The target was the acyl carrier protein of Streptomyces ipomoeae.

Target sequence: MDRIPEHLVALVAGQLGVGPDQFSATTTLQDLGIDSLGLMELVVAAEERFGIVLPEDVLDLAPNATLGEAARLFPVTESDPSSPAARIAPGAEL

Starting minibinder sequence: PSLKERVKHFIYLLERIADRYDDDRLYEVVKEFEDRFDEILDKDDDNFGEEVEEILKEAFKEILRIIQELRQ

Predicted starting complex, target first:
């Protein structure tokens, strides 16, 4: 599982017909063949499937932008193990 | 599929959005884009793809702004 948000993974995999093992946070839009129209289709899918209205800034992403960069435009980033201090185990109780 | 076919499919998606929100402004933006798209098709010059993507991007940004207002 890549560290990209689950919704972005689902949108890319389903819309473009590629498996989630074909891309990662460093994969570019150009690598996937996603052009401006492809981004617009992705925005539509985000609204239809998940009720997420992506900011219009997503349409200005350059072809060399990565999925990691696109992920910043999603309203919530999934908890990601790349931030190992994100949660400290609670102290023992009982 | 060709760019023309992809744009026609995307127009269908936009019409579906307008139907779901049932909003006259969304219908108007989609119709204006369709009319503009037809004009670009009639020109059929070397800049077709760039012009279509440019006007579609402008139209879709307007659609997103309207959706955001409706969701408020």
């Amino acid at each position: 599982m890549d560290r990209i948000p689950e919704h972005l993974v689902a949108l890319v995999a389903g819309q473009l017909g590629v498996g989630p093992d074909q891309f990662s946070a460093t994969t570019t839009l150009q690598d996937l063949g996603i052009d401006s129209l492809g981004l617009m289709e992705l925005v539509v899918a985000a609204e239809e499937r998940f009720g997420i209205v992506l900011p219009e800034d997503v349409l200005d992403l350059a072809p060399n932008a990565t999925l990691g960069e696109a992920a910043r435009l999603f309203p919530v980033t999934e908890s990601d193990p790349s931030s190992p201090a994100a949660r400290i185990a609670p102290g023992a109780e009982l | 599929p060709s760019l023309k076919e992809r744009v026609k499919h995307f127009i269908y998606l936009l019409e579906r959005i307008a139907d779901r929100y049932d909003d006259d402004r969304l219908y108007e933006v989609v119709k204006e884009f369709e009319d503009r798209f037809d004009e670009i098709l009639d020109k059929d010059d070397d800049n077709f793809g760039e012009e279509v993507e440019e006007i579609l991007k402008e139209a879709f940004k307007e659609i997103l702004r309207i959706i955001q207002e409706l969701r408020q």

All structures and effects on binding described here were computed, and none was tested experimentally.

The first variant combined Phe10Tyr in binder helix 1 with Arg65Met in helix 3, and computed binding fell sharply relative to the starting design, the initial reference. Phe10 had rested against target Leu37, Met40, Glu41 and Val44. Tyrosine hydrogen-bonded to Glu41 but left Met40 and Val44, suggesting that its hydroxyl suited this largely nonpolar patch poorly. Uncharged Met65 also lost the salt bridge to target Glu56.

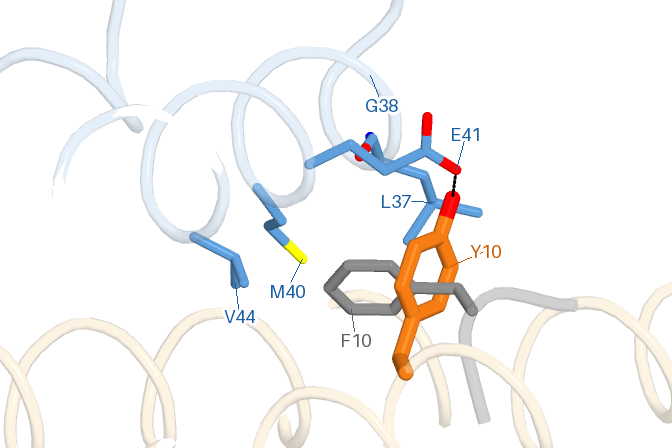
Phe10Tyr beside target Leu37, Met40, Glu41 and Val44, with the old side chain gray, the new one orange and target residues blue. Here and below, any dashes link polar atoms that lie close in one sampled model; a bond that most other predictions lack is treated as absent in the text.

His9Val in helix 1 with Lys61Val in helix 3 gave a predicted loss. His9 had only grazed the target, whereas Lys61 had lain along target Glu56 and Leu59 and paired with Asp60. Short, uncharged Val61 scarcely reached Glu56, making it the likelier cause.

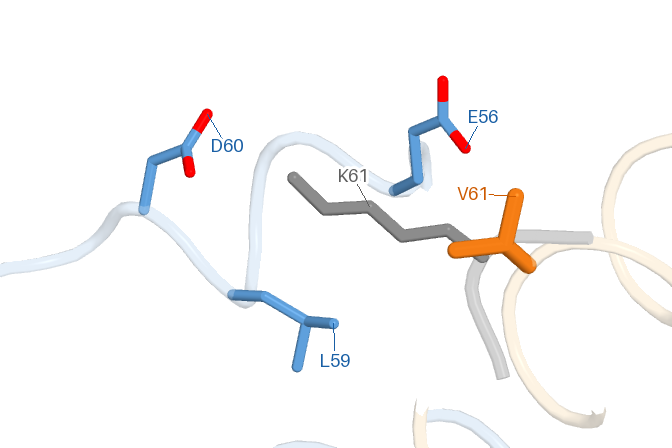
Lys61Val with target Glu56, Leu59 and Asp60.

Leu13Gln and Phe60Tyr together were inferior by the score. Gln13, in helix 1, still touched target Val44. In helix 3, Tyr60 hydrogen-bonded to the backbone of target Leu54 and kept Val43 and Leu59, but surrendered Met40 and Val44. The polar bond may not have repaid the lost hydrophobic packing.

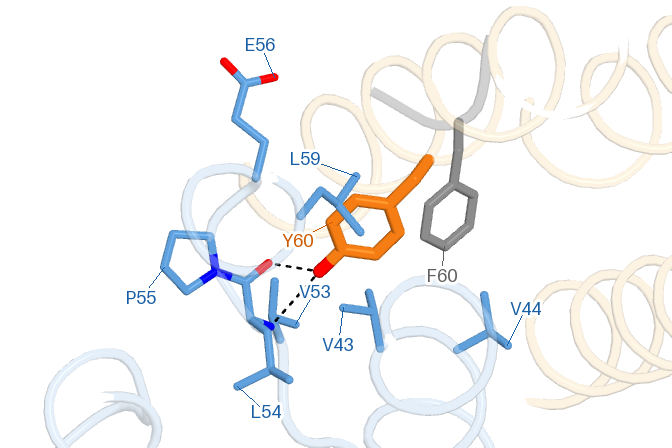
Phe60Tyr among target Val43, Val44, Leu54 and Leu59.

The predicted effect of Arg6His with Gln68Trp was negative. Near the start of helix 1, histidine retained contact with target Leu37 but not arginine's salt bridge to Asp35. Late in helix 3, the bulky tryptophan found no stable partner, whereas glutamine had touched target Val53.

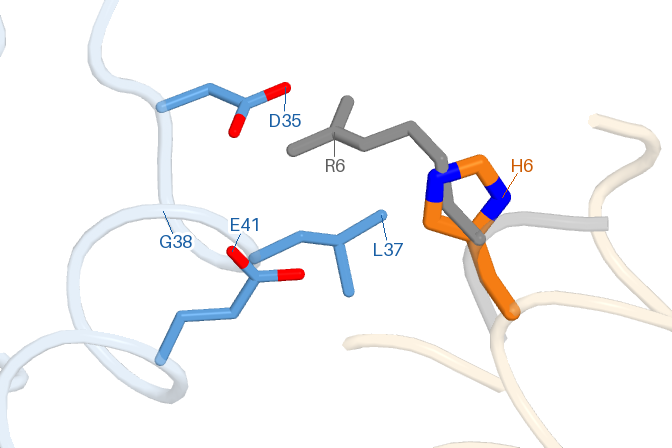
Arg6His near target Asp35 and Leu37.

Computed binding also went down with Arg20Met and Lys61His. Met20, late in helix 1, exchanged a salt bridge to target Glu47 for packing on Glu48. His61 hydrogen-bonded to target Glu56 but lost Leu59 and Asp60, as did neighboring binder Lys57. Removing positive charge from opposite this acidic surface was probably costly.

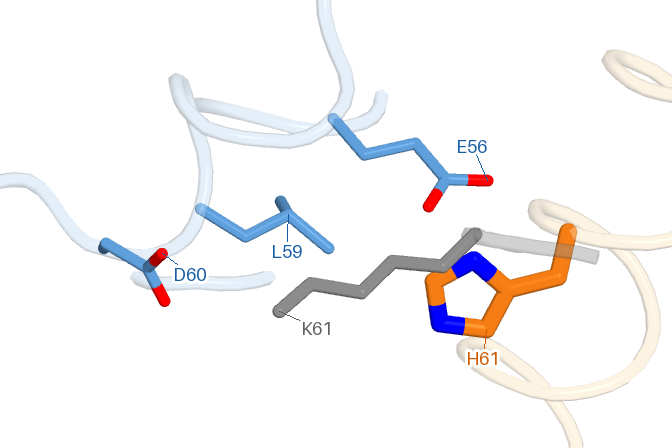
Lys61His with target Glu56, Leu59 and Asp60.

Tyr21Ser in helix 1, paired with Glu53Asp in helix 3, was predicted to be damaging. Serine lost both the hydrogen bond and the packing that tyrosine had made with target Glu47. Asp53 gained a hydrogen bond to target Ser36, which glutamate had only brushed, but this apparently did not compensate.

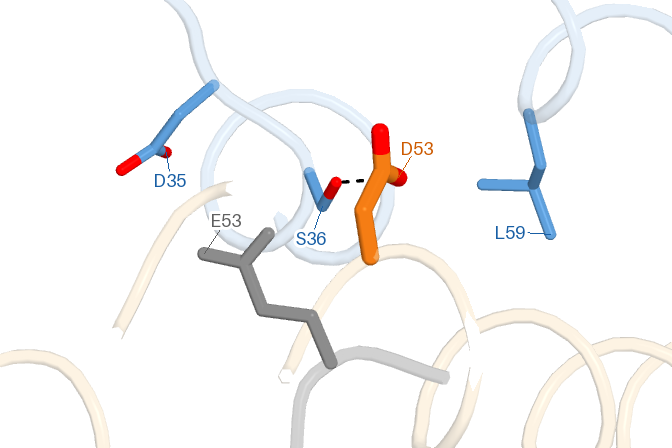
Glu53Asp near target Asp35 and Ser36.

Phe10Trp with Arg71Gln produced a large predicted loss. Of phenylalanine's target partners, tryptophan kept only Leu37, perhaps because its larger ring could not settle into the patch. At the end of helix 3, Gln71 still touched target Val53 but gave up arginine's salt bridge to Glu47 and hydrogen bond to the Gly51 backbone.

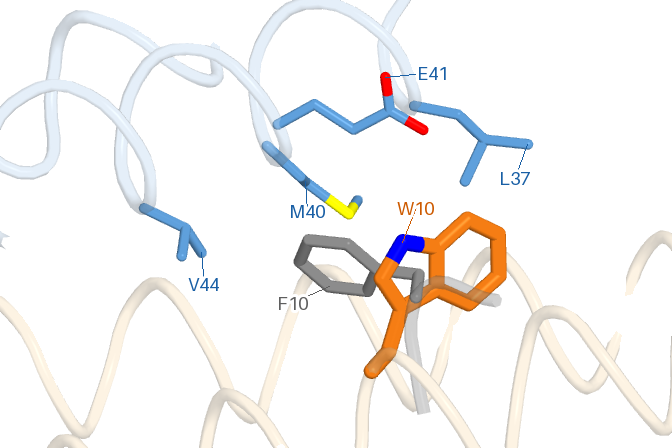
Phe10Trp against target Leu37, Met40, Glu41 and Val44.

Leu3Val and Phe10Ser, both in helix 1, were predicted to be tolerated, with too little change to replace the reference. Val3 lost a marginal contact with target Leu37, and Ser10 only skimmed Leu37 and Met40. Binder Leu13, Arg16 and Ile17 gained contacts, but these did not clearly explain why the ring was dispensable. An ill-fitting side chain here may have cost more than a small one.

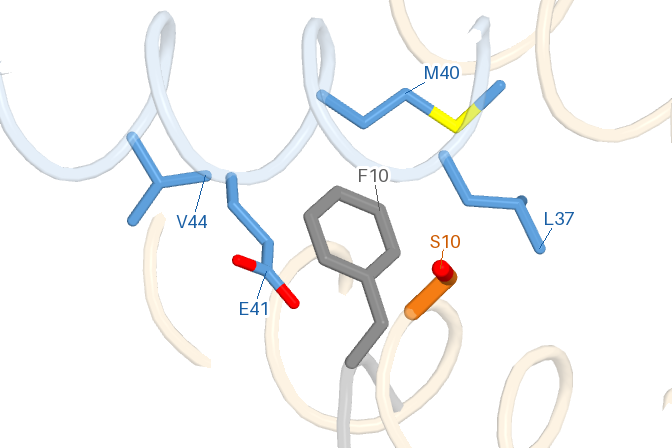
Phe10Ser opposite target Leu37, Met40, Glu41 and Val44.

The variant carrying Tyr21Leu and Leu64Thr was inferior by the score. Leu21 could not hydrogen-bond to target Glu47 and hardly reached it. In helix 3, Leu64 had packed against target Val43 and Glu56, while the smaller, more polar threonine retained just a trace of the latter contact.

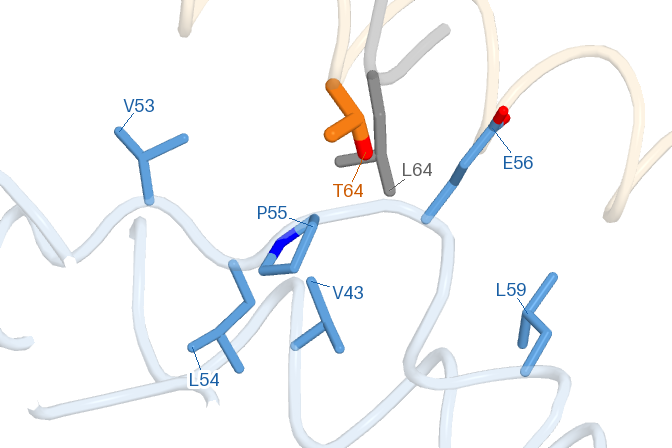
Leu64Thr near target Val43 and Glu56.

Arg65Trp with Gln68Val left computed binding essentially unchanged, and neither was retained. Trp65 lost the salt bridge to target Glu56, and Val68 only brushed target Val53. That bridge thus seemed expendable, pointing to Phe10Tyr as the main liability in the first variant.

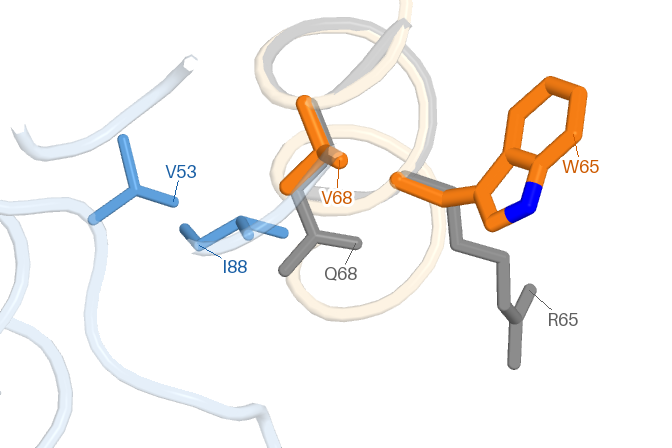
Gln68Val and Arg65Trp with target Val53 and Ile88, the old binder overlaid on the new pose.

The predicted effect of Leu13Arg with Arg16Lys was neutral, so the reference stood. Arg13 preserved contact with target Val44 and formed a salt bridge to Glu48, while Lys16, a helical turn away, lost its predecessor's bridge to that residue. One charge pair appeared to replace another.

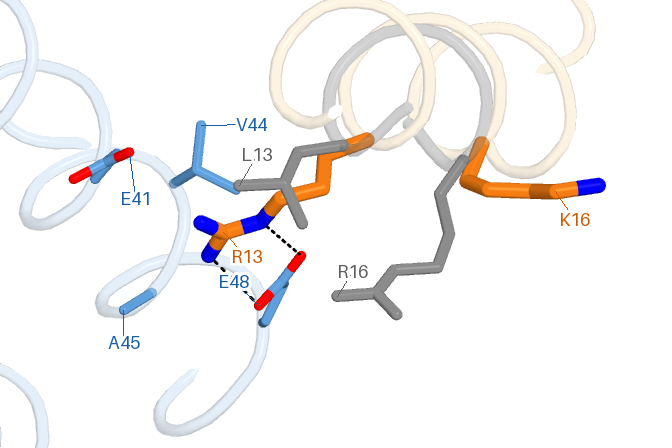
Leu13Arg and Arg16Lys beside target Val44 and Glu48.

Leu3Phe with Gln68Ile gave a predicted gain, and this variant became the reference. Phe3, like leucine, only grazed target Leu37, and Ile68, like glutamine, packed against target Val53. The contacts therefore did not explain the gain, although isoleucine plausibly offered valine a better nonpolar partner.

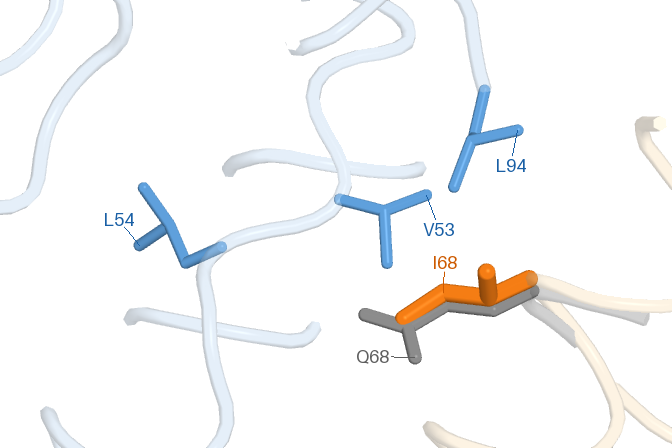
Gln68Ile with target Val53, Leu54 and Leu94.

Against this reference, Arg6Tyr with Phe10Tyr lowered computed binding. Tyr6 kept target Leu37 but lost the salt bridge to Asp35. Tyr10 again traded target Met40 and Val44 for a hydrogen bond to Glu41, supporting the inference that a hydroxyl drew the ring away from its hydrophobic partners.

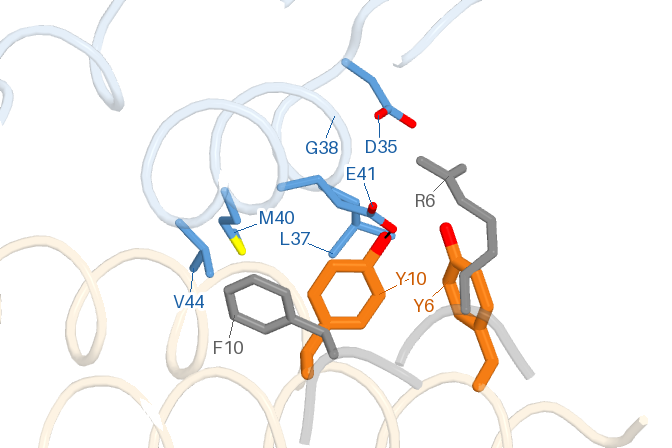
Phe10Tyr and Arg6Tyr along target Asp35, Leu37, Met40, Glu41 and Val44.

Leu13Arg combined with Glu53Asp was predicted to be advantageous, and both were carried into a new reference. Arg13 kept target Val44, hydrogen-bonded to the Glu41 backbone and took over the Glu48 salt bridge from binder Arg16. Binder Glu53 had sat near the like charge of target Asp35; the shorter aspartate hydrogen-bonded to Ser36 instead, probably easing repulsion. Binder Arg6 also gained a bridge to target Glu41. Neither mutation had brought a gain in its earlier pairing, and their contributions could not be separated.

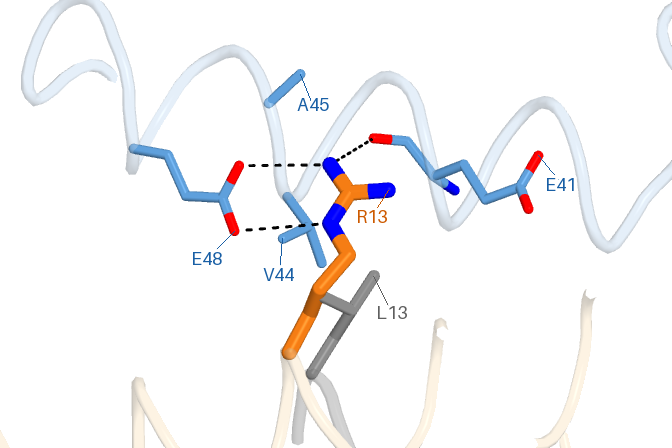
Leu13Arg with target Glu41, Val44 and Glu48.

Tyr21Trp with Asp46Pro was inferior to that reference by the score. Trp21 preserved the hydrogen bond to target Glu47 and reached Ala89 and Pro90, but binder Ile68 lost target Val53. Position 46, in a binder loop, made no lasting contact before or after, so any effect of proline was presumably indirect.

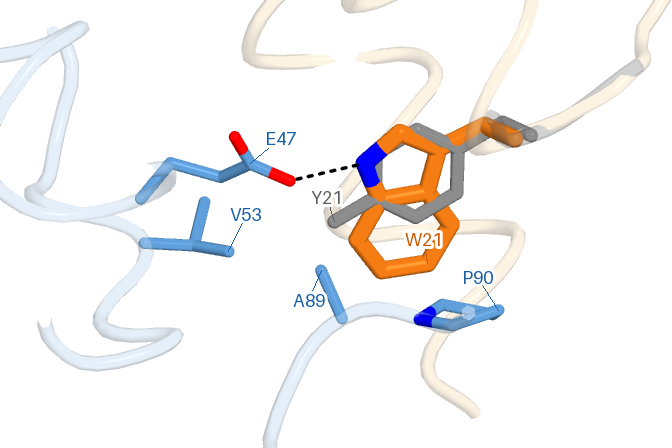
Tyr21Trp with target Glu47, Val53, Ala89 and Pro90, the old binder overlaid on the new pose.

A predicted loss followed Phe10Leu with Tyr21Trp. Leu10 held target Met40, Glu41 and Val44 but not Leu37. Trp21 still bonded to target Glu47, yet binder Ile68 again left target Val53, and binder Arg71 lost its hydrogen bond to target Gly51. The larger ring at position 21 may have disturbed the end of helix 3.

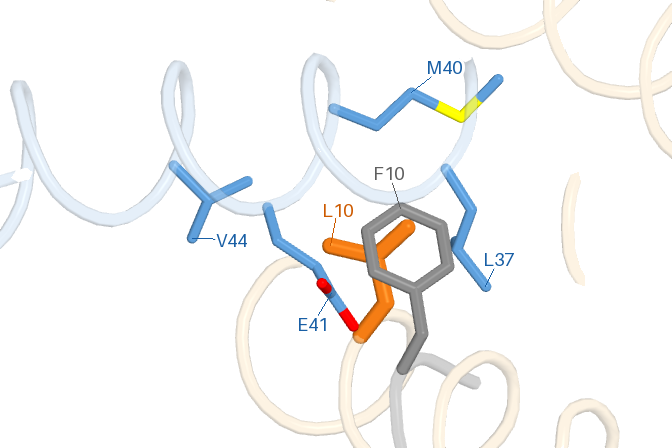
Phe10Leu against target Leu37, Met40, Glu41 and Val44.

With Tyr21Trp and Arg71Leu, computed binding went down. Both new side chains packed against target Val53, Ala89 and Pro90, and Leu71 also touched Arg87. However, leucine could not reproduce arginine's bonds to target Glu47 and Gly51, and binder Ile68 once more lost Val53. Added packing near the target's C-terminus apparently did not offset these losses.

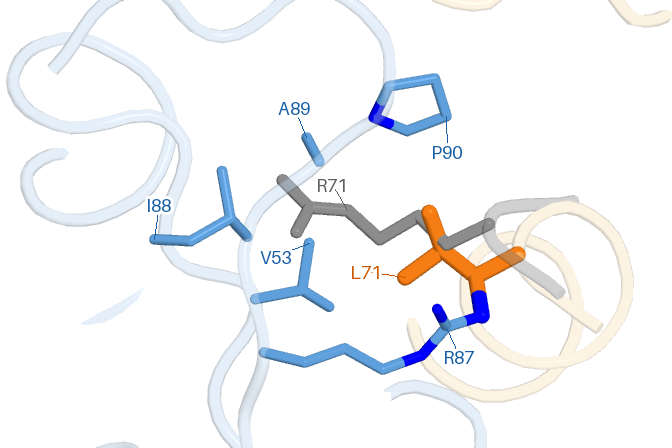
Arg71Leu with target Val53, Arg87, Ala89 and Pro90, the old binder overlaid on the new pose.

The best design therefore carried Leu3Phe, Leu13Arg, Glu53Asp and Gln68Ile. It was far superior to the starting design by the score, and its interface was predicted with confidence.

Final sequence: PSFKERVKHFIYRLERIADRYDDDRLYEVVKEFEDRFDEILDKDDDNFGEEVDEILKEAFKEILRIIIELRQ

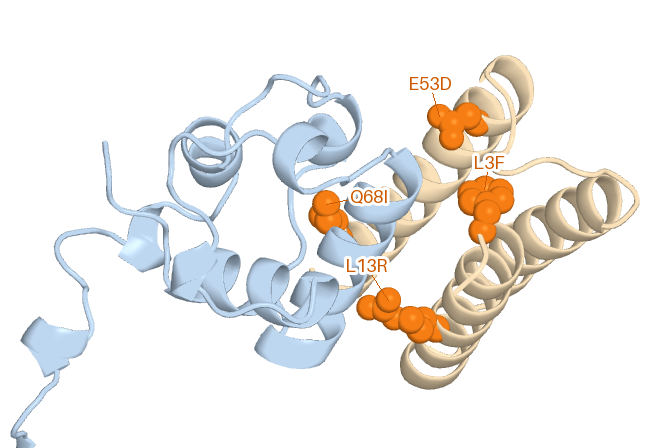
The final complex, with the target pale blue, the binder pale orange and side chains differing from the start as orange spheres.

Overall, the predictions favored a hydrophobic center bordered by positive charge, although paired mutations left individual preferences tentative. Binder Phe10, Phe60 and Leu64 covered the patch formed by target Leu37, Met40, Val43, Val44 and Leu59, with binder Ile68 on target Val53 and Phe3 at the edge near Leu37. Long basic side chains suited the acidic rim: binder Arg6 faced target Asp35 and Glu41, Arg13 faced Glu48, Arg20 and Arg71 faced Glu47, and Lys57 and Lys61 faced Asp60. Binder Tyr21 and Asp53 supplied hydrogen bonds to target Glu47 and Ser36, respectively.

The predictions argued against tyrosine or tryptophan at binder position 10, although serine was tolerated, and against tyrosine at 60, threonine at 64 or replacing Tyr21. They also disfavored removing the charge at 6, 20, 61 or 71, whereas that at 65 appeared dispensable. New hydrogen bonds or peripheral contacts generally brought no predicted gain when established packing or salt bridges were sacrificed for them.